Mutations in a minibinder against a putative pterin-4-alpha-carbinolamine dehydratase

The binder covers a helical surface of exposed phenylalanines bordered by charged and polar side chains, along with a neighboring strand and its loops. This surface belongs to a putative pterin-4-alpha-carbinolamine dehydratase from Flavobacteriaceae. Every structure and outcome here is computed, and none rests on a binding measurement.

Target sequence: MEKLTPSSIQERIQKLPGWTYNGNAIETQLKFKDFKEAFSVMTRIAFECEALNHHPDWKNVYNQLHIALNTHDVQGITDKDFALAHKIQDILSD

Starting minibinder, 85 residues: YVDFDAMLARDDVTLEEIARQFRRAFLSLMREYGGERYDSAEGVTAQAFVTRDDGQLYLVVEHTLRDRSGRVMVMENPFPLPDNQ

In silico complex, binder last:
Amino acid sequence: MEKLTPSSIQERIQKLPGWTYNGNAIETQLKFKDFKEAFSVMTRIAFECEALNHHPDWKNVYNQLHIALNTHDVQGITDKDFALAHKIQDILSD
Amino acid sequence: YVDFDAMLARDDVTLEEIARQFRRAFLSLMREYGGERYDSAEGVTAQAFVTRDDGQLYLVVEHTLRDRSGRVMVMENPFPLPDNQ
């Protein structure tokens, strides 16, 4: 479990369209066609979180979902944060 | 498959019915996407409740998911409600 440098974060986040680094977390704001789609995506993400044993700070209101990822143990961003972000992107492209 | 918008628009739907329909939808997704980690309905519960936050009325549906190892995850879905109750 190794904290990533800011330059490494900036390099890696370029491969995640729609994600930004805010100095504390990598985050994205998602808007879905309707709640059915938001619920389906959130539920699929939850299963990936359990598989990776890594969980986001997220907020859903109806068809909108904000996701923020960091690793509290190191007070920074790690490979786990990017692994989950890529799984989320895989779900979104499905 | 549940049309959530249509269900939530009904004025005769109960919180228990909402929770039951959301749990059914969650279980359908679990069967399709949950893999070996989640293989039974026993580990999934849902509840629905109404709350008010800073003047805005919300319906909140909360799912609790227990995996085979006994770890618990909580997922919440709040819905702003029209103030025409």

All mutations are in the binder. Each design is made from, and compared with, the best design so far, which at first is the starting minibinder.

1. What does Asp5Phe do in the binder's first helix? Result: It is strongly disfavored by the calculation and is not kept. Asp5 lies against target Tyr62 and hydrogen-bonds to it, whereas the variant has no reliable modelled placement. Phenylalanine cannot make that side-chain bond, which may explain the loss.

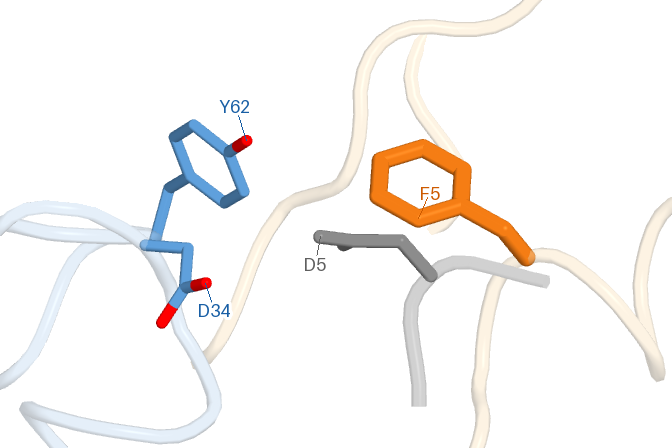
Asp5Phe near target Asp34 and Tyr62, with the old side chain in gray, the new one in orange and target residues in blue. Dashes in these pictures mark polar contacts in a single prediction; the text counts only contacts that most of the models share.

2. How does Tyr1Phe, at the binder's N-terminus, fare? Result: The mutation is predicted to be neutral, and Tyr1 stays. Either ring rests against target Lys36, so the tyrosine hydroxyl appears to add little.

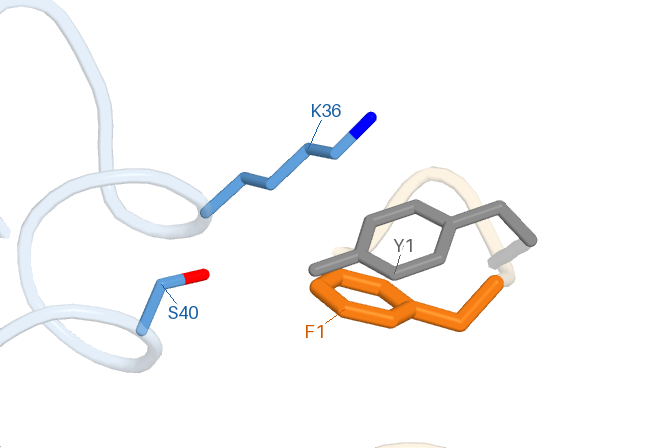
Tyr1Phe with target Lys36 and Ser40.

3. What follows from Leu29Ala in the second helix? Result: The design underperforms in silico by a wide margin and is set aside. Leu29 touches target Phe39, Ser40 and Thr43; with alanine, the binding arrangement becomes uncertain. A methyl group is probably too short to fill this space between helices.

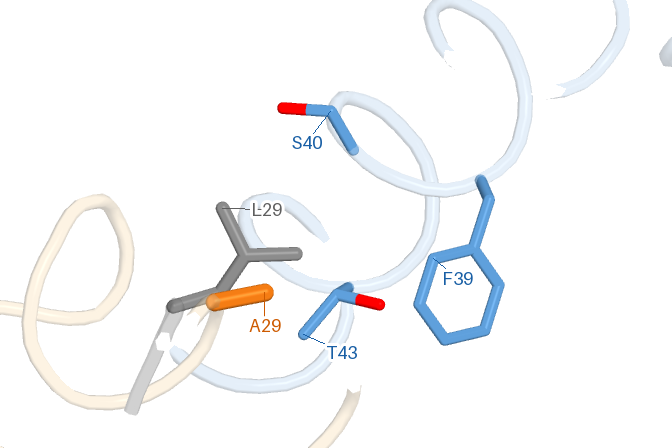
Leu29Ala, overlaid on the earlier design's pose, with target Phe39, Ser40 and Thr43.

4. What is the effect of Arg71His in the third strand? Result: The calculation finds little difference, so Arg71 remains. Arginine forms a salt bridge with target Glu50 and a hydrogen bond to target Asn53, while histidine hydrogen-bonds to Glu50 alone. Elsewhere, binder Met73 gains contact with target Phe47, and binder Pro78 loses its backbone bond to target Tyr62. The salt bridge itself seems replaceable.

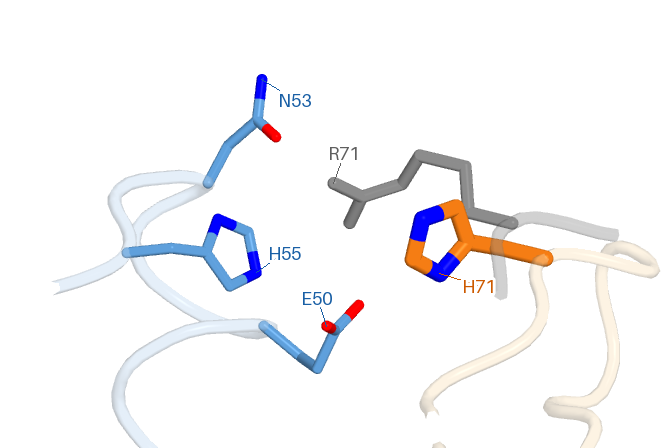
Arg71His beside target Glu50, Asn53 and His55.

5. How does the first helix take Phe4Ala? Result: The mutation is predicted to be highly deleterious and is dropped. Phe4 meets target Phe35 and Phe39, and the alanine variant cannot be positioned with confidence. Removing the ring likely leaves a gap in this aromatic cluster.

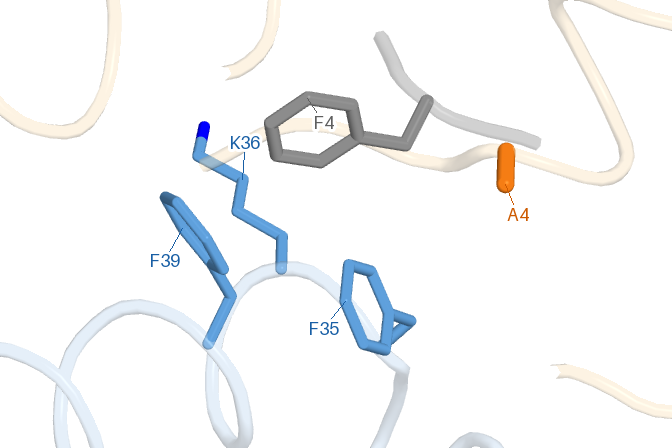
Phe4Ala, overlaid on the earlier design's pose, with target Phe35, Lys36 and Phe39.

6. What happens with Gly34Asn, in the loop after the second helix? Result: It is heavily disfavored by the calculation, and glycine stays. Gly34 only grazes target Phe47, and the variant yields no dependable complex, so contacts do not explain the loss. The loop may need glycine's small size or backbone freedom.

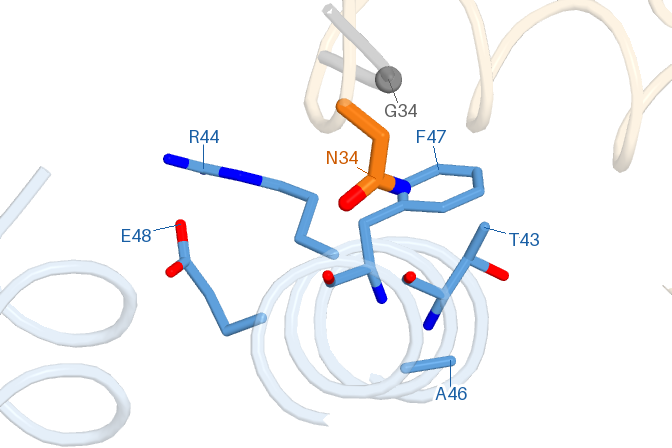
Gly34Asn with target Thr43, Arg44, Ala46, Phe47 and Glu48.

7. How does Asn77Val in the third strand compare? Result: This design greatly underperforms in silico and is discarded. Asn77 touches target Phe35 and Phe39 while hydrogen-bonding to target Asn60. Valine has no side-chain group for that bond, a plausible reason why its design finds no settled position on the target.

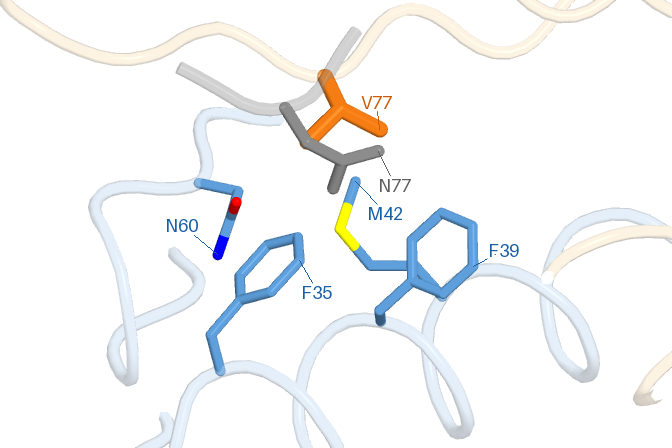
Asn77Val among target Phe35, Phe39, Met42 and Asn60.

8. What comes of the loop mutation Tyr38Arg? Result: A large deleterious effect is predicted, so Tyr38 is retained. The tyrosine lies against target Phe47 and Glu50, while the arginine variant's placement is unresolved. Although arginine could in principle pair with the glutamate, ring packing appears to matter more here.

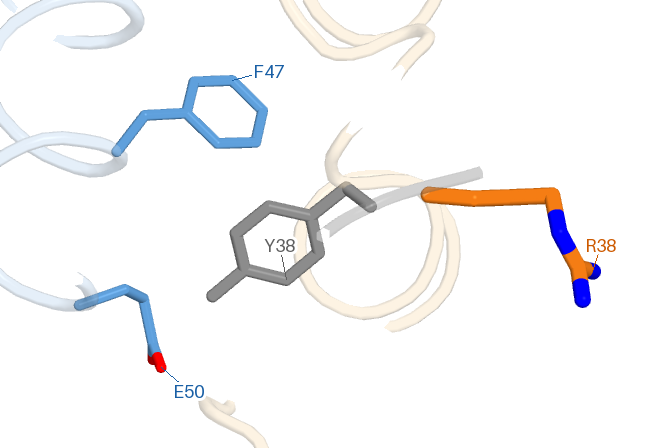
Tyr38Arg next to target Phe47 and Glu50.

9. What does Phe4Trp do in the first helix? Result: It underperforms in silico and is not kept. Tryptophan still touches target Phe35 but trades target Phe39 for Lys36, and binder Pro80 picks up target Tyr62. Taken with Phe4Ala, this suggests that a ring is needed and that phenylalanine fits the target's aromatic pair better.

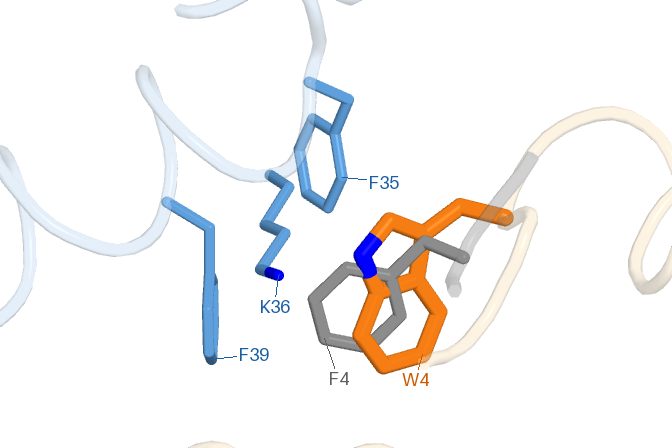
Phe4Trp with target Phe35, Lys36 and Phe39.

10. How does Met75Trp fare in the third strand? Result: The mutation is disfavored by the calculation, and methionine stays. Met75 nestles among target Phe39, Met42, Thr43 and Trp58; no trustworthy arrangement emerges for the variant. A rigid indole may be too bulky for a hollow that suits a flexible chain.

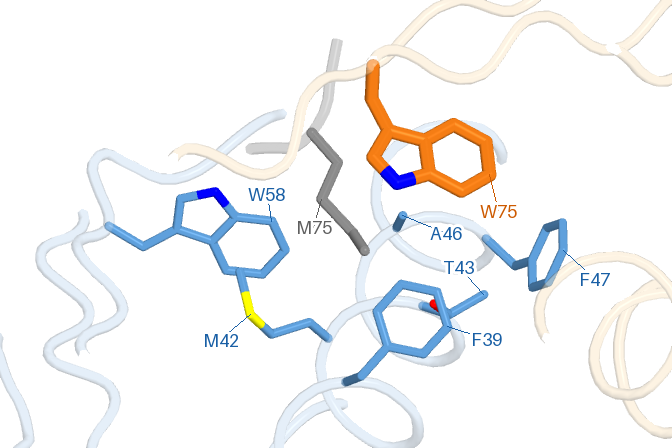
Met75Trp among target Phe39, Met42, Thr43, Ala46, Phe47 and Trp58.

11. What is the outcome of Asn77Leu? Result: It is predicted to be severely deleterious and is rejected. The modelled complex is too uncertain to assign new contacts. Leucine is close to asparagine in size, so this result and Asn77Val together point to the polar amide, with its bond to target Asn60, as the likely requirement.

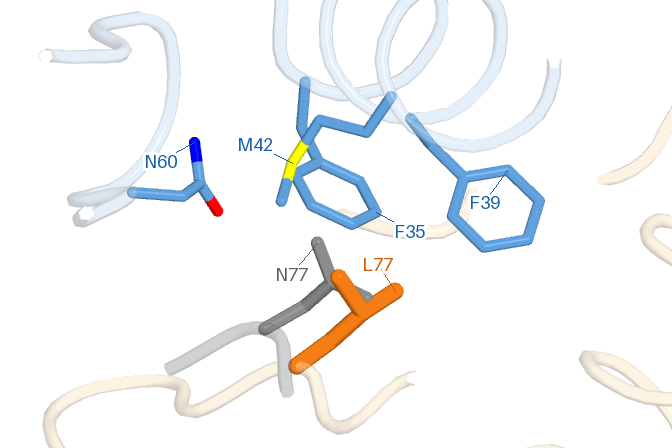
Asn77Leu with target Phe35, Phe39, Met42 and Asn60.

12. What happens with Asp5Ile in the first helix? Result: The design underperforms sharply in silico, leaving Asp5 in place. Like phenylalanine, isoleucine gives no reliable placement and cannot reproduce the hydrogen bond to target Tyr62. Nonpolar bulk, whether aromatic or branched, seems a poor substitute for that bond.

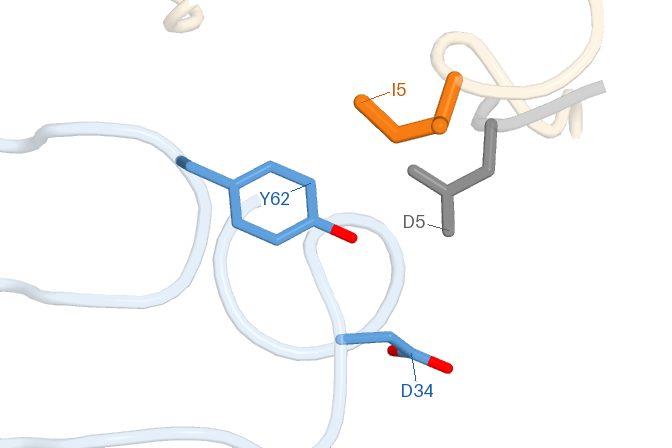
Asp5Ile, overlaid on the earlier design's pose, with target Asp34 and Tyr62.

13. How does Pro78Trp in the third strand compare? Result: It is strongly favored by the calculation and gives the best design so far. Pro78 touches target Asn60 and Val61 and shares a backbone hydrogen bond with target Tyr62. Trp78 keeps the Val61 contact and the Tyr62 bond, and adds a backbone bond to Asn60. Proline lacks a backbone NH, so the gain plausibly comes from fuller strand pairing, though the indole's share cannot be separated out.

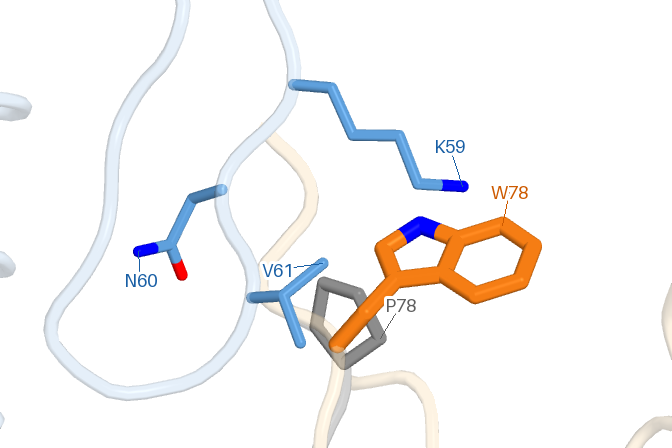
Pro78Trp alongside target Lys59, Asn60 and Val61.

14. With Trp78 in place, what does Tyr1Asp do? Result: The design outperforms the best design so far in silico, and the mutation is carried forward. Tyr1 rests on target Lys36, whereas Asp1 has no persistent target contact, so contacts do not explain the gain. A negative charge might suit the start of the binder's first helix or the lysine nearby.

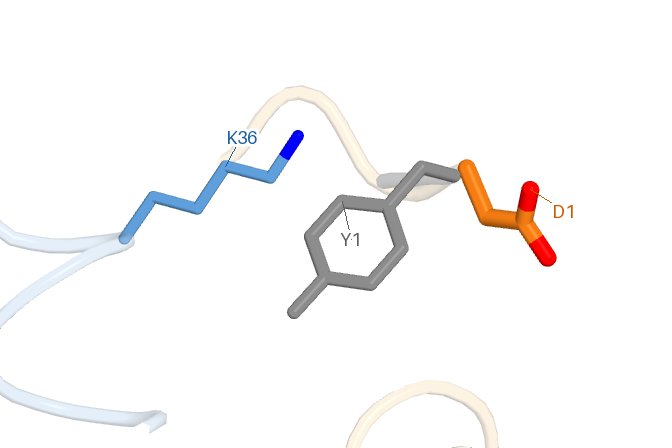
Tyr1Asp with target Lys36.

15. What follows from adding Ala25Phe, in the second helix, to Pro78Trp + Tyr1Asp? Result: The addition is predicted to be deleterious and is left out. Ala25 touches target Phe39. Phenylalanine keeps that contact and also reaches target Lys36, but binder Phe4 loses its hold on Phe39. The new ring may crowd a well-placed neighbor.

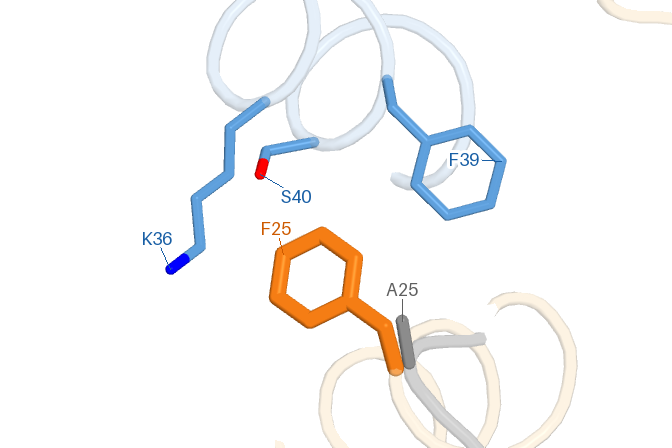
Ala25Phe near target Lys36, Phe39 and Ser40.

16. How does the loop mutation Asp39Phe fare on the same background? Result: It is predicted to be beneficial and joins the best design so far. Binder Asp39 makes no lasting target contact, while the new ring lies on target Phe47 and Glu50. Binder Tyr38, Asp67 and Met73 gain packing on target Ala51, Glu50 and Cys49, respectively. In exchange, target Glu50 loses a hydrogen bond from Tyr38 and contact with Met73, and binder Asn77 leaves target Phe39. Covering more of target Phe47 and removing a negative charge near Glu50 may both help.

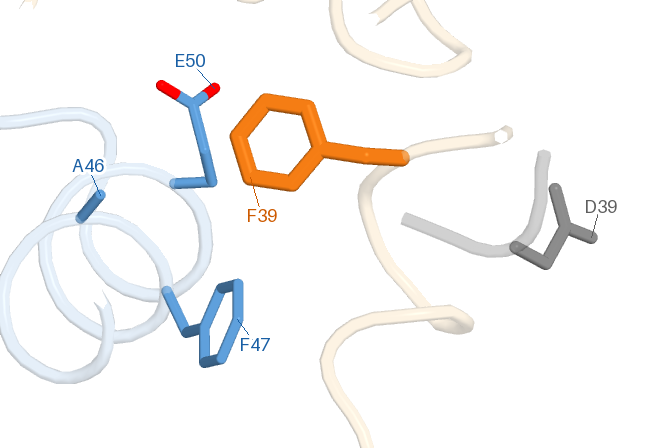
Asp39Phe, with the old binder overlaid on the new pose, beside target Ala46, Phe47 and Glu50.

17. What does Asp67Glu, in the second strand, do to Pro78Trp + Tyr1Asp + Asp39Phe? Result: Its predicted effect is neutral, and Asp67 stays. Both acids touch target Glu50, placing like charges close together. Glu67 adds a hydrogen bond to target His55, the backbones of binder Arg68 and Ser69 bond to Glu50, and binder Phe39 swaps Glu50 for target Ala46. The extra bonds bring no net gain, perhaps because the repulsion persists.

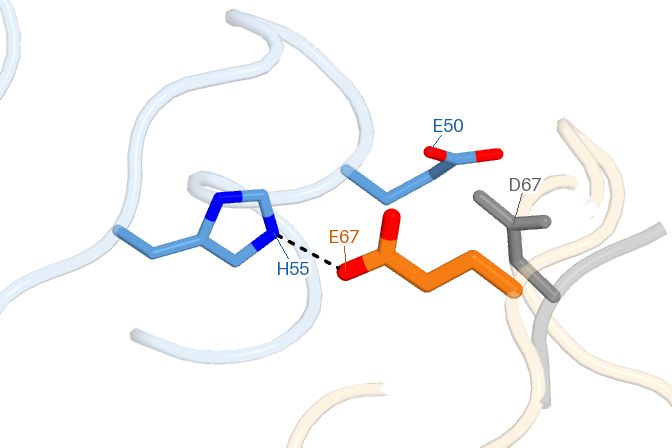
Asp67Glu with target Glu50 and His55.

The best design overall carries Tyr1Asp + Asp39Phe + Pro78Trp and far outperforms the starting minibinder in silico.

Final sequence: DVDFDAMLARDDVTLEEIARQFRRAFLSLMREYGGERYFSAEGVTAQAFVTRDDGQLYLVVEHTLRDRSGRVMVMENWFPLPDNQ

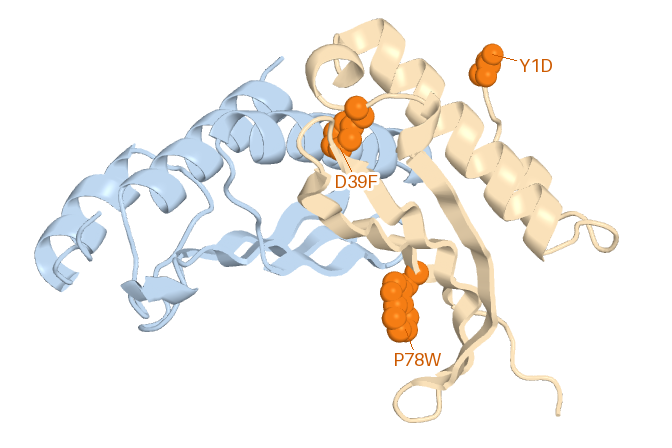
The whole final complex, with the target in pale blue, the binder in pale orange and the side chains that differ from the start as orange spheres.

The predictions favor a binder that covers target Phe35, Phe39 and Phe47 with nonpolar side chains of fitting size. On the binder, that means phenylalanine at 4, leucine at 29, flexible methionine at 75, and aromatic rings at 38 and 39. Binder Phe22, Phe26, Met30, Tyr33, Met73 and Phe79 also line the modelled interface, though no mutation tests them.

Along the target's strand and adjoining loop, the predictions favor hydrogen bonds: binder Asp5 to target Tyr62, binder Asn77 to target Asn60, and a residue at binder position 78, here tryptophan, whose backbone pairs with both. Binder position 71 accepts arginine or histidine opposite target Glu50, and position 1 does better with aspartate than with tyrosine.

The calculation argues against nonpolar replacements at binder positions 5 and 77, alanine at 4 or 29, larger rings at 4, 25 or 75, arginine at 38, asparagine in place of Gly34, and proline at 78.